# Reading a Helical Minibinder Against a Restriction Endonuclease, Substitution by Substitution

The binder covers a surface that pairs a greasy helical patch, rich in phenylalanine, with a rim of charged and polar residues. This surface belongs to a restriction endonuclease from unclassified *Methanosarcina*, an enzyme of the family that cuts DNA. The structures and the effects on binding described here all come from a prediction model's scoring of the interface; none is measured.

Target sequence: MDGYKFEEFMKCVYEDLGYSVYHTPFSGDQGADLILTSKRKTKIAVQVKRYSGKVSNSAVQEVVAAKGFYKCTEGIVVTNSYFTDSAKQLAEANFIDLVDRNELEKLINTIHD

Starting binder, 64 residues: MKKEEIKEFLKGMGVDDLLKFYSAVLQAMDENPDDEEVAEELEEIADVMLELLIEIVKKKKKKK

Structure prediction before any mutation:
């Protein structure tokens, strides 16, 4: 059950930002924890990583696969930590958005607006 | 430590501080992998911190 509460928190954040959010079931280990649908009907696969250390490029690989499985056009990896340089390079190459602790703080503060 | 005591200790922390402390709690769990009692206590603290963060998000949404 580690990390499920963090996923619930991220669901609340993205719902407040205006997304419709589907929390994937525990048995659906296809590389995404949340599926967001924007107002323009864009689908986004989100993988949520609860780590004490830096998140590696393997998380990016997983969300790229999740985009295919869930038929999303965009992918995001979210963490309460930071990403390795290799994760950033792979995400840039595959057009995956990375949300580290600094970006997460900005998202939550945007809710104030 | 009881859930209410954890909440009282963390009461008044802002989002930035809660996120930093949450990461520190996760690091402490990783540094004590063989101590199940410590891991359970740290996991409970982590869950309470996330509950507080959820409350912050929901409160600010209602105040909009």

The target's patch centers on Phe6, Phe9, Cys12 and Val13, with Ile108 and Ile111 nearby. Around it lie Lys5, Asp16, Arg50, Tyr51, Asn80, Arg101 and Glu105. The binder is a bundle of three helices, and helices 2 and 3 make most of the contacts. Each mutant below is compared with the template, the best design so far.

## Gly14Ser, Ala46Glu, Val57Leu

The substitutions are glycine 14 to serine, in the loop before helix 2, and alanine 46 to glutamate and valine 57 to leucine, both in helix 3. Gly14 and Ala46 touch nothing on the target; Val57 rests against target Phe9, Cys12, Val13 and Ile111.

With all three applied, binding to the target is presumably enhanced, and the mutant becomes the template. Glu46 now forms a salt bridge with target Arg50 and a hydrogen bond to Asn80. Leu57 keeps Phe9, Cys12 and Val13 and reaches Asp16, while Ser14 stays idle. The added charge pairing and larger apolar side chain may both help, but the whole pose also shifts.

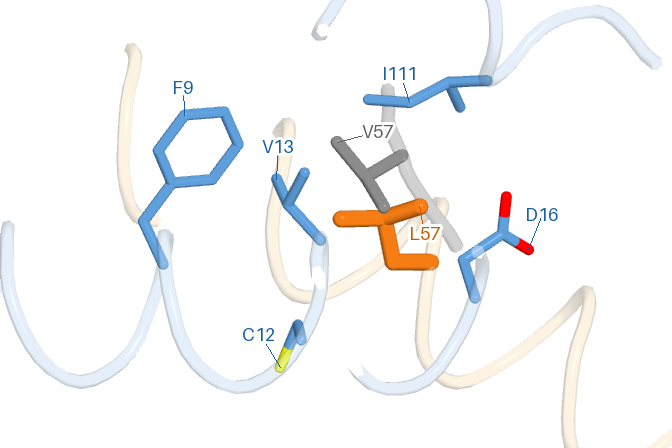
Valine 57 to leucine beside target Phe9, Cys12, Val13, Asp16 and Ile111, with the old side chain gray, the new one orange and the target's residues blue. Each close-up shows one of several predicted models, with close polar atoms joined by dashes; the description keeps to bonds found in a majority of the models.

## Asp30Ala, Asp47Glu, Lys58Gly

Next come aspartate 30 to alanine in helix 2, and aspartate 47 to glutamate and lysine 58 to glycine in helix 3. Asp30 hydrogen-bonds to target Tyr51 and forms a salt bridge with Arg101. Asp47 pairs with target Arg50, and Lys58 with target Glu8.

Tried together, they make binding to the target drop, per model, so the template stays. Ala30 and Gly58 touch nothing, and Glu47 leans on target Met1 instead of Arg50. The likely reason is the loss of charge pairing, though the trial cannot say which loss matters most.

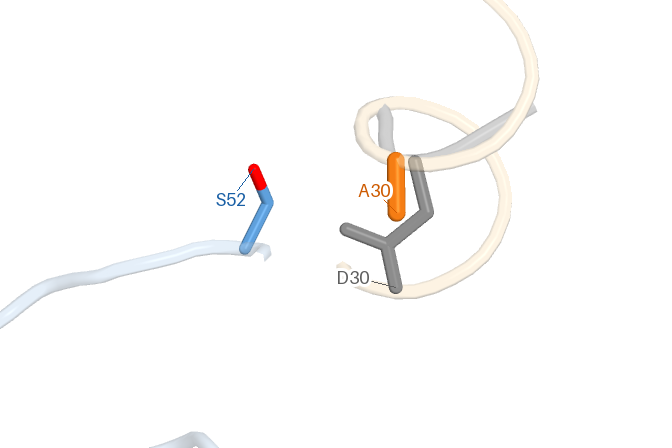
Aspartate 30 to alanine near target Ser52, with the old binder laid onto the new pose.

## Met29Ile, Leu53Phe, Lys60Arg

Here the substitutions are methionine 29 to isoleucine in helix 2, and leucine 53 to phenylalanine and lysine 60 to arginine in helix 3. Met29 sits on target Tyr51 and Leu53 on Phe9. Lys60 forms a salt bridge with target Asp16 and hydrogen-bonds to the backbone of Ile111.

In terms of predicted binding, this mutant is neither a gain nor a loss relative to the template, which is kept. Ile29 loses Tyr51, Phe53 still meets Phe9, and Arg60 pairs with both Asp16 and Asp113. Arginine keeps lysine's positive charge, which probably explains why position 60 accepts it.

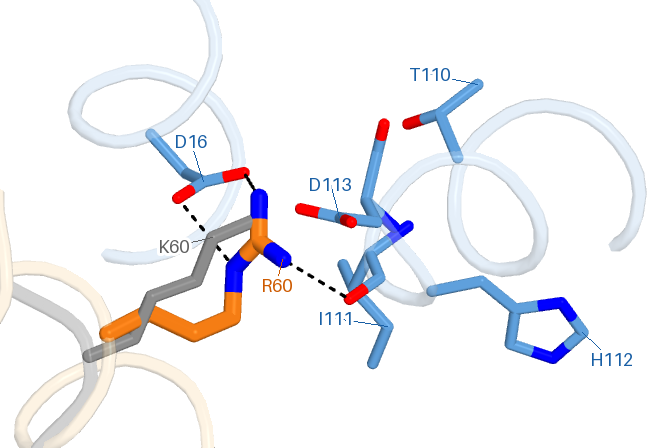
Lysine 60 to arginine near target Asp16, Thr110, Ile111, His112 and Asp113.

## Asp30Trp, Leu50Glu, Lys60His

This mutant carries aspartate 30 to tryptophan, leucine 50 to glutamate and lysine 60 to histidine. Asp30 and Lys60 hold the polar contacts already described, and Leu50, in helix 3, lies against target Lys5, Phe6 and Phe9.

By the model's reckoning, it is a far weaker binder than the template, which remains in place. The model cannot place the mutant with confidence, so its new contacts cannot be read. One plausible factor is that glutamate sets a charge against two phenylalanines.

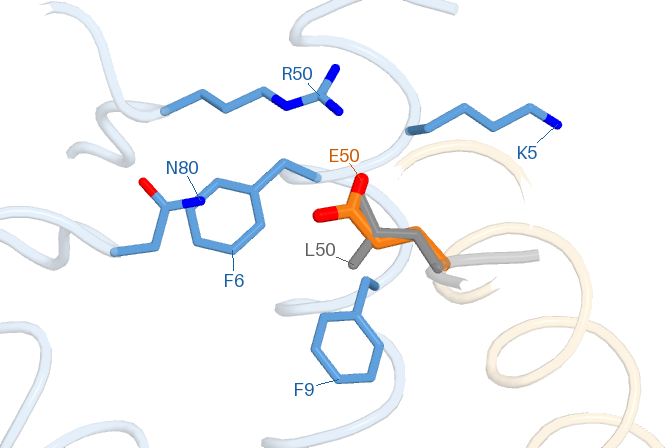
Leucine 50 to glutamate near target Lys5, Phe6, Phe9, Arg50 and Asn80.

## Leu19Ile, Asp34Gly, Leu53Phe

Leucine 53 to phenylalanine returns, now with leucine 19 to isoleucine in helix 2 and aspartate 34 to glycine in the loop before helix 3. Leu19 touches target Ile108, Leu53 touches Phe9, and Asp34 touches nothing.

Versus the template, this mutant is probably the stronger binder, and it becomes the new template. Ile19 contacts Asn109 as well as Ile108, and Phe53 reaches Ile111 as well as Phe9; Gly34 remains free. Broader apolar contact is a reasonable explanation, but the three substitutions are not separated.

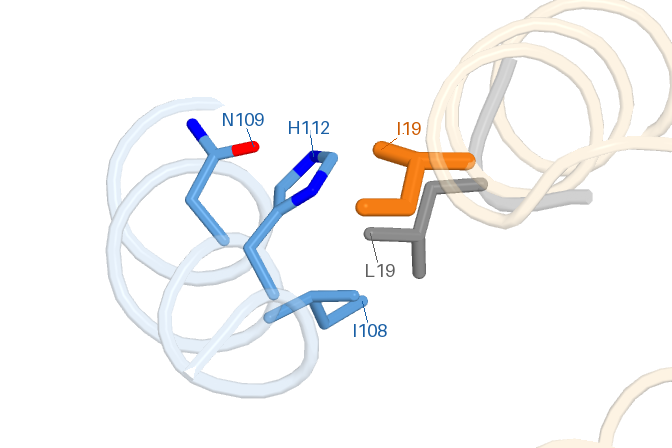
Leucine 19 to isoleucine near target Ile108, Asn109 and His112.

## Lys7Tyr, Lys64Gln

Lysine 7 to tyrosine lies in helix 1, away from the target. Lysine 64 to glutamine is at the binder's last residue, where the lysine only grazes target Asp16.

With both applied, binding to the target is presumably enhanced, and they join the template. Tyr7 still touches nothing and Gln64 grazes Asp16 just as lysine did, so the contacts do not explain the gain.

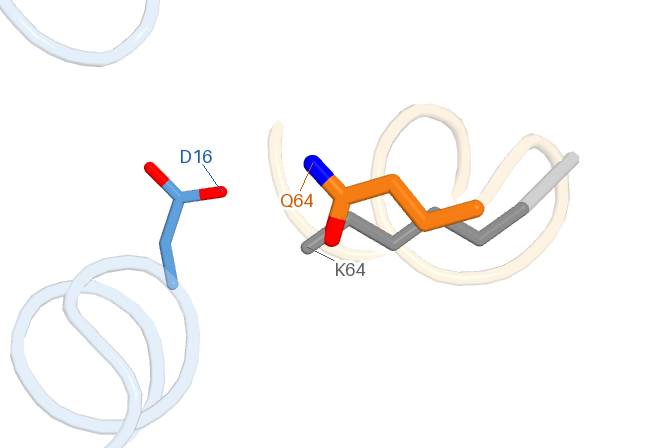
Lysine 64 to glutamine beside target Asp16.

## Asp16Ser, Leu26Met, Asp30Ser

All three substitutions fall in helix 2: aspartate 16 to serine, leucine 26 to methionine and aspartate 30 to serine. Asp16 touches target His112, Leu26 covers Asn80 and Arg101, and Asp30 keeps its links to Tyr51 and Arg101.

Tried as a set, they make binding to the target drop, per model, and the template is unchanged. Ser16 loses His112. Met26 keeps both neighbors and adds a hydrogen bond from its own backbone to Arg101. Ser30 still hydrogen-bonds to Arg101 but has no charge to pair with it, a likely part of the loss.

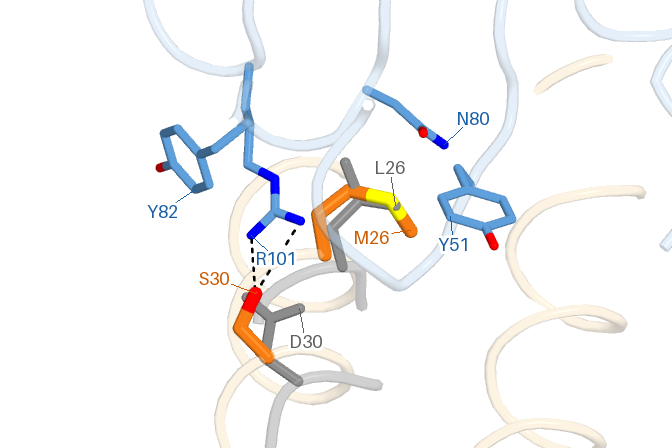
Leucine 26 to methionine and aspartate 30 to serine near target Tyr51, Asn80, Tyr82 and Arg101.

## Glu43Ala, Glu46Met, Glu51Ala

Three helix 3 glutamates change: 43 to alanine, 46 to methionine and 51 to alanine. Glu43 touches target Met1, Glu46 holds Arg50 and Asn80, and Glu51 forms a salt bridge with Lys5.

In terms of predicted binding, the mutant is neither a gain nor a loss relative to the template, which stays. Ala43 still meets Met1, and its backbone hydrogen-bonds to Arg50. Met46 and Ala51 keep only faint contact with Arg50 and Lys5. The contacts do not show why losing two salt bridges costs so little.

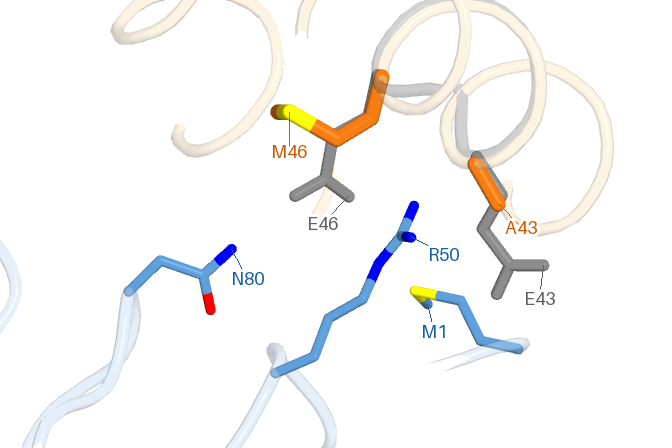
Glutamate 43 to alanine and glutamate 46 to methionine near target Met1, Arg50 and Asn80.

## Ile19Asp, Phe53Met

Isoleucine 19 to aspartate removes a side chain that rests on target Ile108 and Asn109. Phenylalanine 53 to methionine replaces a ring that touches Phe9, Ile108 and Ile111.

By the model's reckoning, this mutant is a weaker binder than the template, which is retained. Asp19 turns to His112 with a hydrogen bond, and Met53 keeps Phe9 but loses both isoleucines. A charged aspartate suits the apolar Ile108 poorly, which may account for part of the drop.

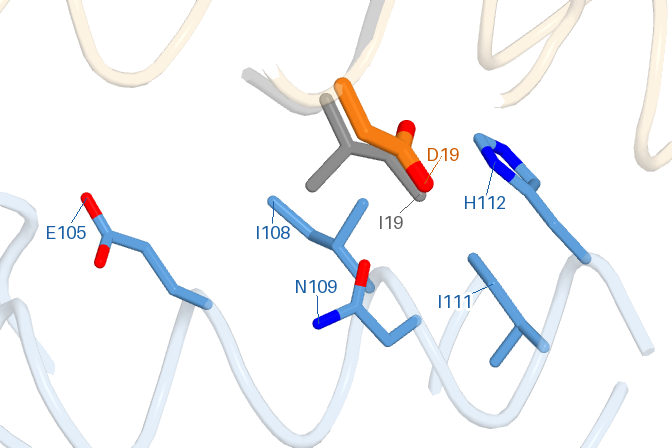
Isoleucine 19 to aspartate near target Glu105, Ile108, Asn109, Ile111 and His112.

## Gln27Asn, Asp47Glu, Leu57Ala

The substitutions are glutamine 27 to asparagine in helix 2, and aspartate 47 to glutamate and leucine 57 to alanine in helix 3. Gln27 skims target Arg101, Asp47 pairs with Arg50, and Leu57 spans Phe9, Cys12, Val13, Asp16 and Ile111.

Versus the template, this mutant is probably the weaker binder, so nothing carries forward. Asn27 gains a hydrogen bond to Arg101, but Glu47 again swaps Arg50 for Met1, and Ala57 only brushes Cys12 and Ile111. Alanine is probably too small to cover the patch.

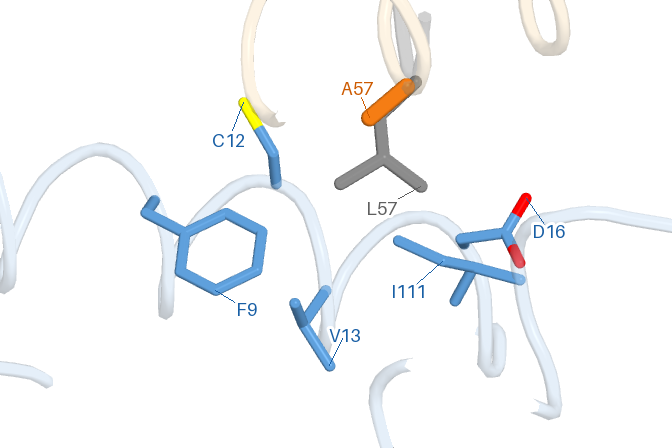
Leucine 57 to alanine near target Phe9, Cys12, Val13, Asp16 and Ile111.

## Leu26Arg, Met29Asp, Asp47Asn

Leucine 26 to arginine and methionine 29 to aspartate alter helix 2; aspartate 47 to asparagine alters helix 3. Leu26 covers target Asn80 and Arg101, Met29 sits on Tyr51, and Asp47 pairs with Arg50.

With these applied, binding to the target is presumably reduced, and the template holds. Arg26 lies close to Arg101, Asp29 abandons Tyr51 for slight contact with Ser52, and Asn47 keeps only a hydrogen bond to Arg50. Repulsion between the two arginines is a likely contributor.

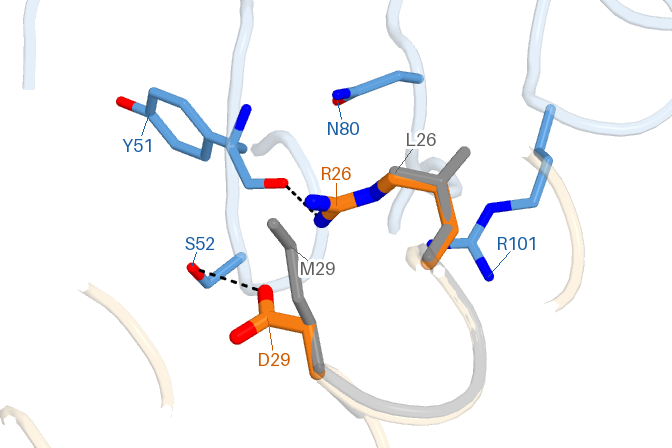
Leucine 26 to arginine and methionine 29 to aspartate near target Tyr51, Ser52, Asn80 and Arg101.

## Ser23Asp, Leu26Ala, Gln27Glu

Helix 2 changes again, with serine 23 to aspartate, leucine 26 to alanine and glutamine 27 to glutamate. Ser23 lightly meets target Glu105, Leu26 covers Asn80 and Arg101, and Gln27 skims Arg101.

Tried together, they make binding to the target drop, per model, and the template stands. Asp23 now sits against Glu105, Ala26 loses Asn80, and Glu27 touches Arg101 no more than before. Two negative charges side by side at Glu105 probably hurt.

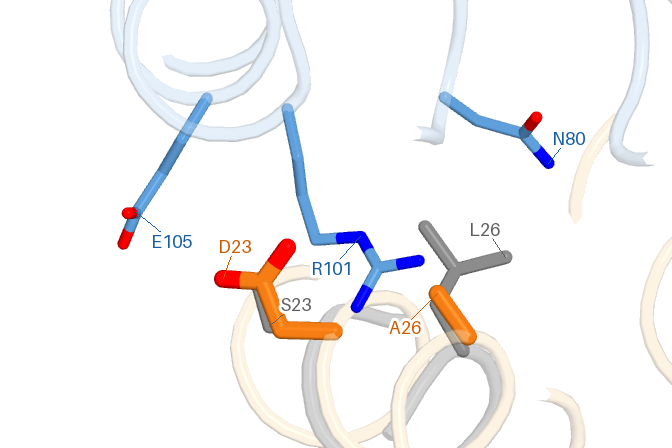
Serine 23 to aspartate and leucine 26 to alanine near target Asn80, Arg101 and Glu105.

## Pro33Glu, Ala39Met, Lys63Asn

Proline 33 to glutamate is in the loop before helix 3; alanine 39 to methionine and lysine 63 to asparagine are in helix 3. None of the three original residues touches the target.

In terms of predicted binding, this mutant is an improvement over the template and replaces it. Met39 settles against target Tyr51, Glu33 grazes Tyr51 and Gly53, and Asn63 remains free. The larger apolar side chain at 39 plausibly gives Tyr51 a partner that alanine could not.

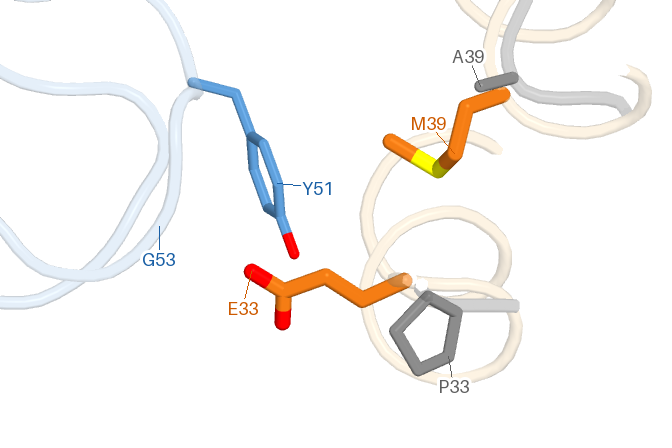
Proline 33 to glutamate and alanine 39 to methionine near target Tyr51 and Gly53.

## Asp16Ser, Leu50Arg, Glu51Asn

Aspartate 16 to serine is tried again, with leucine 50 to arginine and glutamate 51 to asparagine. Asp16 grazes target His112, Leu50 lies on Lys5, Phe6 and Phe9, and Glu51 pairs with Lys5.

By the model's reckoning, this mutant is a far weaker binder than the template, which is kept. Ser16 touches nothing. The binder's Arg50 still meets Phe6 and Phe9 but comes close to the target's own Arg50, and Asn51 shifts to Gly3 and Tyr4, with hydrogen bonds to the backbone of Asp2 and Tyr4. Like charges meeting at the two arginines may explain part of the loss.

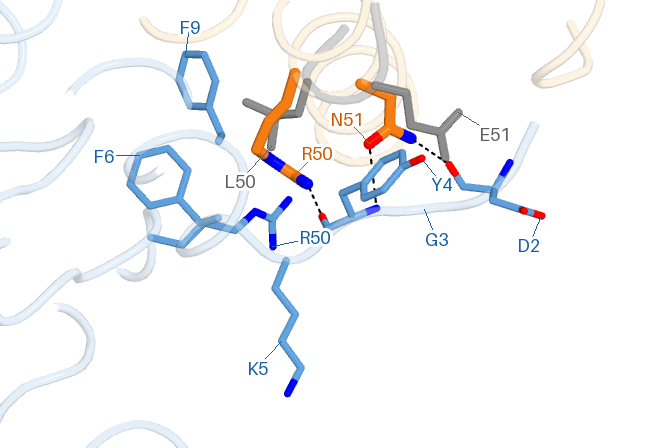
Leucine 50 to arginine and glutamate 51 to asparagine near target Asp2, Gly3, Tyr4, Lys5, Phe6, Phe9 and Arg50.

## Asp47Asn, Phe53Leu, Leu57Val

Three helix 3 positions change: aspartate 47 to asparagine, phenylalanine 53 to leucine and leucine 57 to valine. Asp47 pairs with target Arg50, Phe53 touches Phe9 and Ile111, and Leu57 spans the apolar patch.

Versus the template, this mutant is probably the weaker binder by a wide margin, and the template remains. Asn47 keeps a hydrogen bond to Arg50 but not the salt bridge, Leu53 loses Ile111, and Val57 loses Phe9 and Val13. Smaller apolar side chains likely leave the patch less well covered.

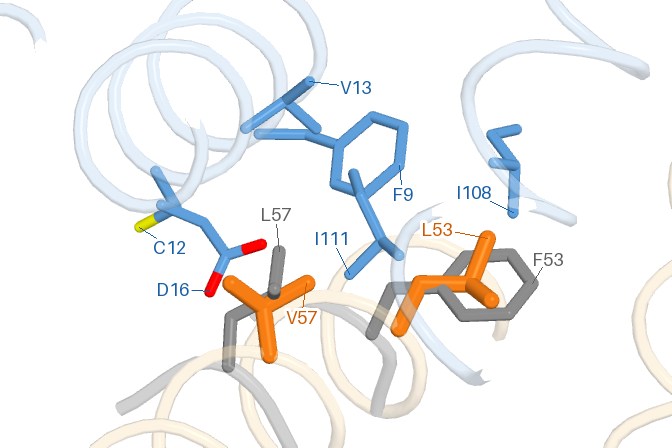
Phenylalanine 53 to leucine and leucine 57 to valine near target Phe9, Cys12, Val13, Asp16, Ile108 and Ile111.

## Asp30Gly, Leu57Phe

Aspartate 30 to glycine removes the side chain that links to target Tyr51 and Arg101. Leucine 57 to phenylalanine puts a ring where leucine meets Phe9, Cys12, Val13, Asp16 and Ile111.

With both applied, binding to the target is presumably reduced, and the template is not replaced. Gly30 touches nothing, while Phe57 meets the same five residues as leucine. The lost salt bridge to Arg101 is the likelier cause, though a poorer fit of the ring cannot be excluded.

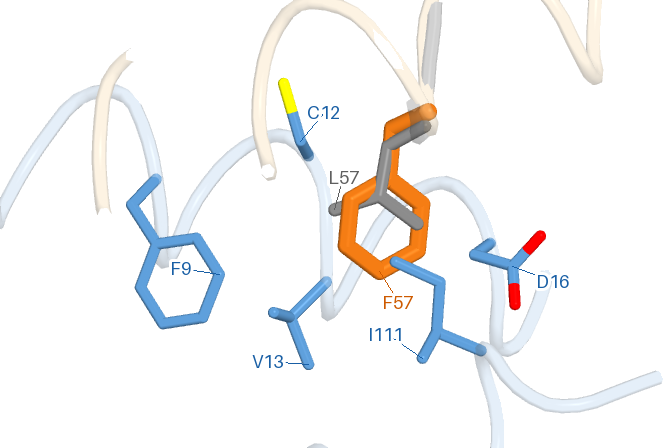
Leucine 57 to phenylalanine near target Phe9, Cys12, Val13, Asp16 and Ile111.

## The final design

The best design is therefore the template set by the Pro33Glu, Ala39Met, Lys63Asn mutant, which also carries the substitutions kept earlier at 7, 14, 19, 34, 46, 53, 57 and 64. It is predicted to bind far better than the starting design.

Final binder: MKKEEIYEFLKGMSVDDLIKFYSAVLQAMDENEGDEEVMEELEEIEDVMLELFIEILKKKKKNQ

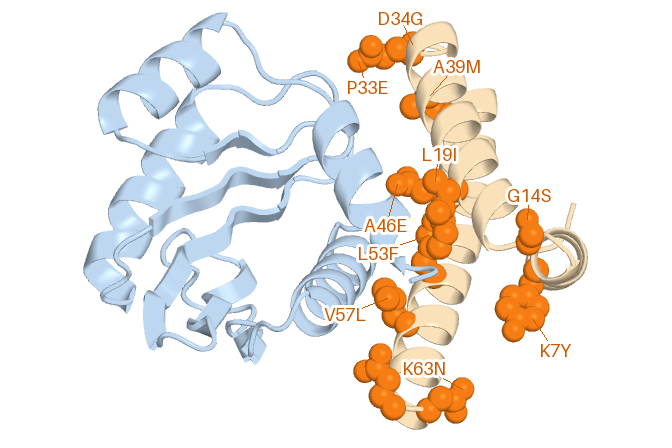
The whole final complex, with the target pale blue, the binder pale orange and the side chains that differ from the start shown as orange spheres.

## What this target wants from a binder

The predictions favor an apolar stripe along helix 3, facing the target's Phe6, Phe9, Cys12, Val13 and Ile111. Leucine looks best at 57: alanine and valine both appear in weaker mutants, and phenylalanine was tried only alongside the loss of Asp30. Leucine also suits 50, where glutamate and arginine each accompany a large drop. Phenylalanine at 53 has more modest support, since it appears once in a neutral mutant and once in a better one.

On helix 2, isoleucine at 19 and leucine at 26 are favored, and methionine at 39, in helix 3, offers Tyr51 an apolar partner. Aspartate at 30, facing Arg101, is the most consistent polar choice: alanine, tryptophan, serine and glycine all appear in weaker mutants. Aspartate at 47, facing Arg50, has similar support against glutamate and asparagine. Position 60 accepts lysine or arginine near Asp16.

Glutamates at 43, 46 and 51 appear less critical, since replacing all three at once leaves predicted binding unchanged. What the predictions advise against is charge facing the phenylalanines or Ile108, an acid beside Glu105, and a base beside Arg101 or Arg50. Because nearly every substitution was tried in company, these are preferences to test one at a time, not settled rules.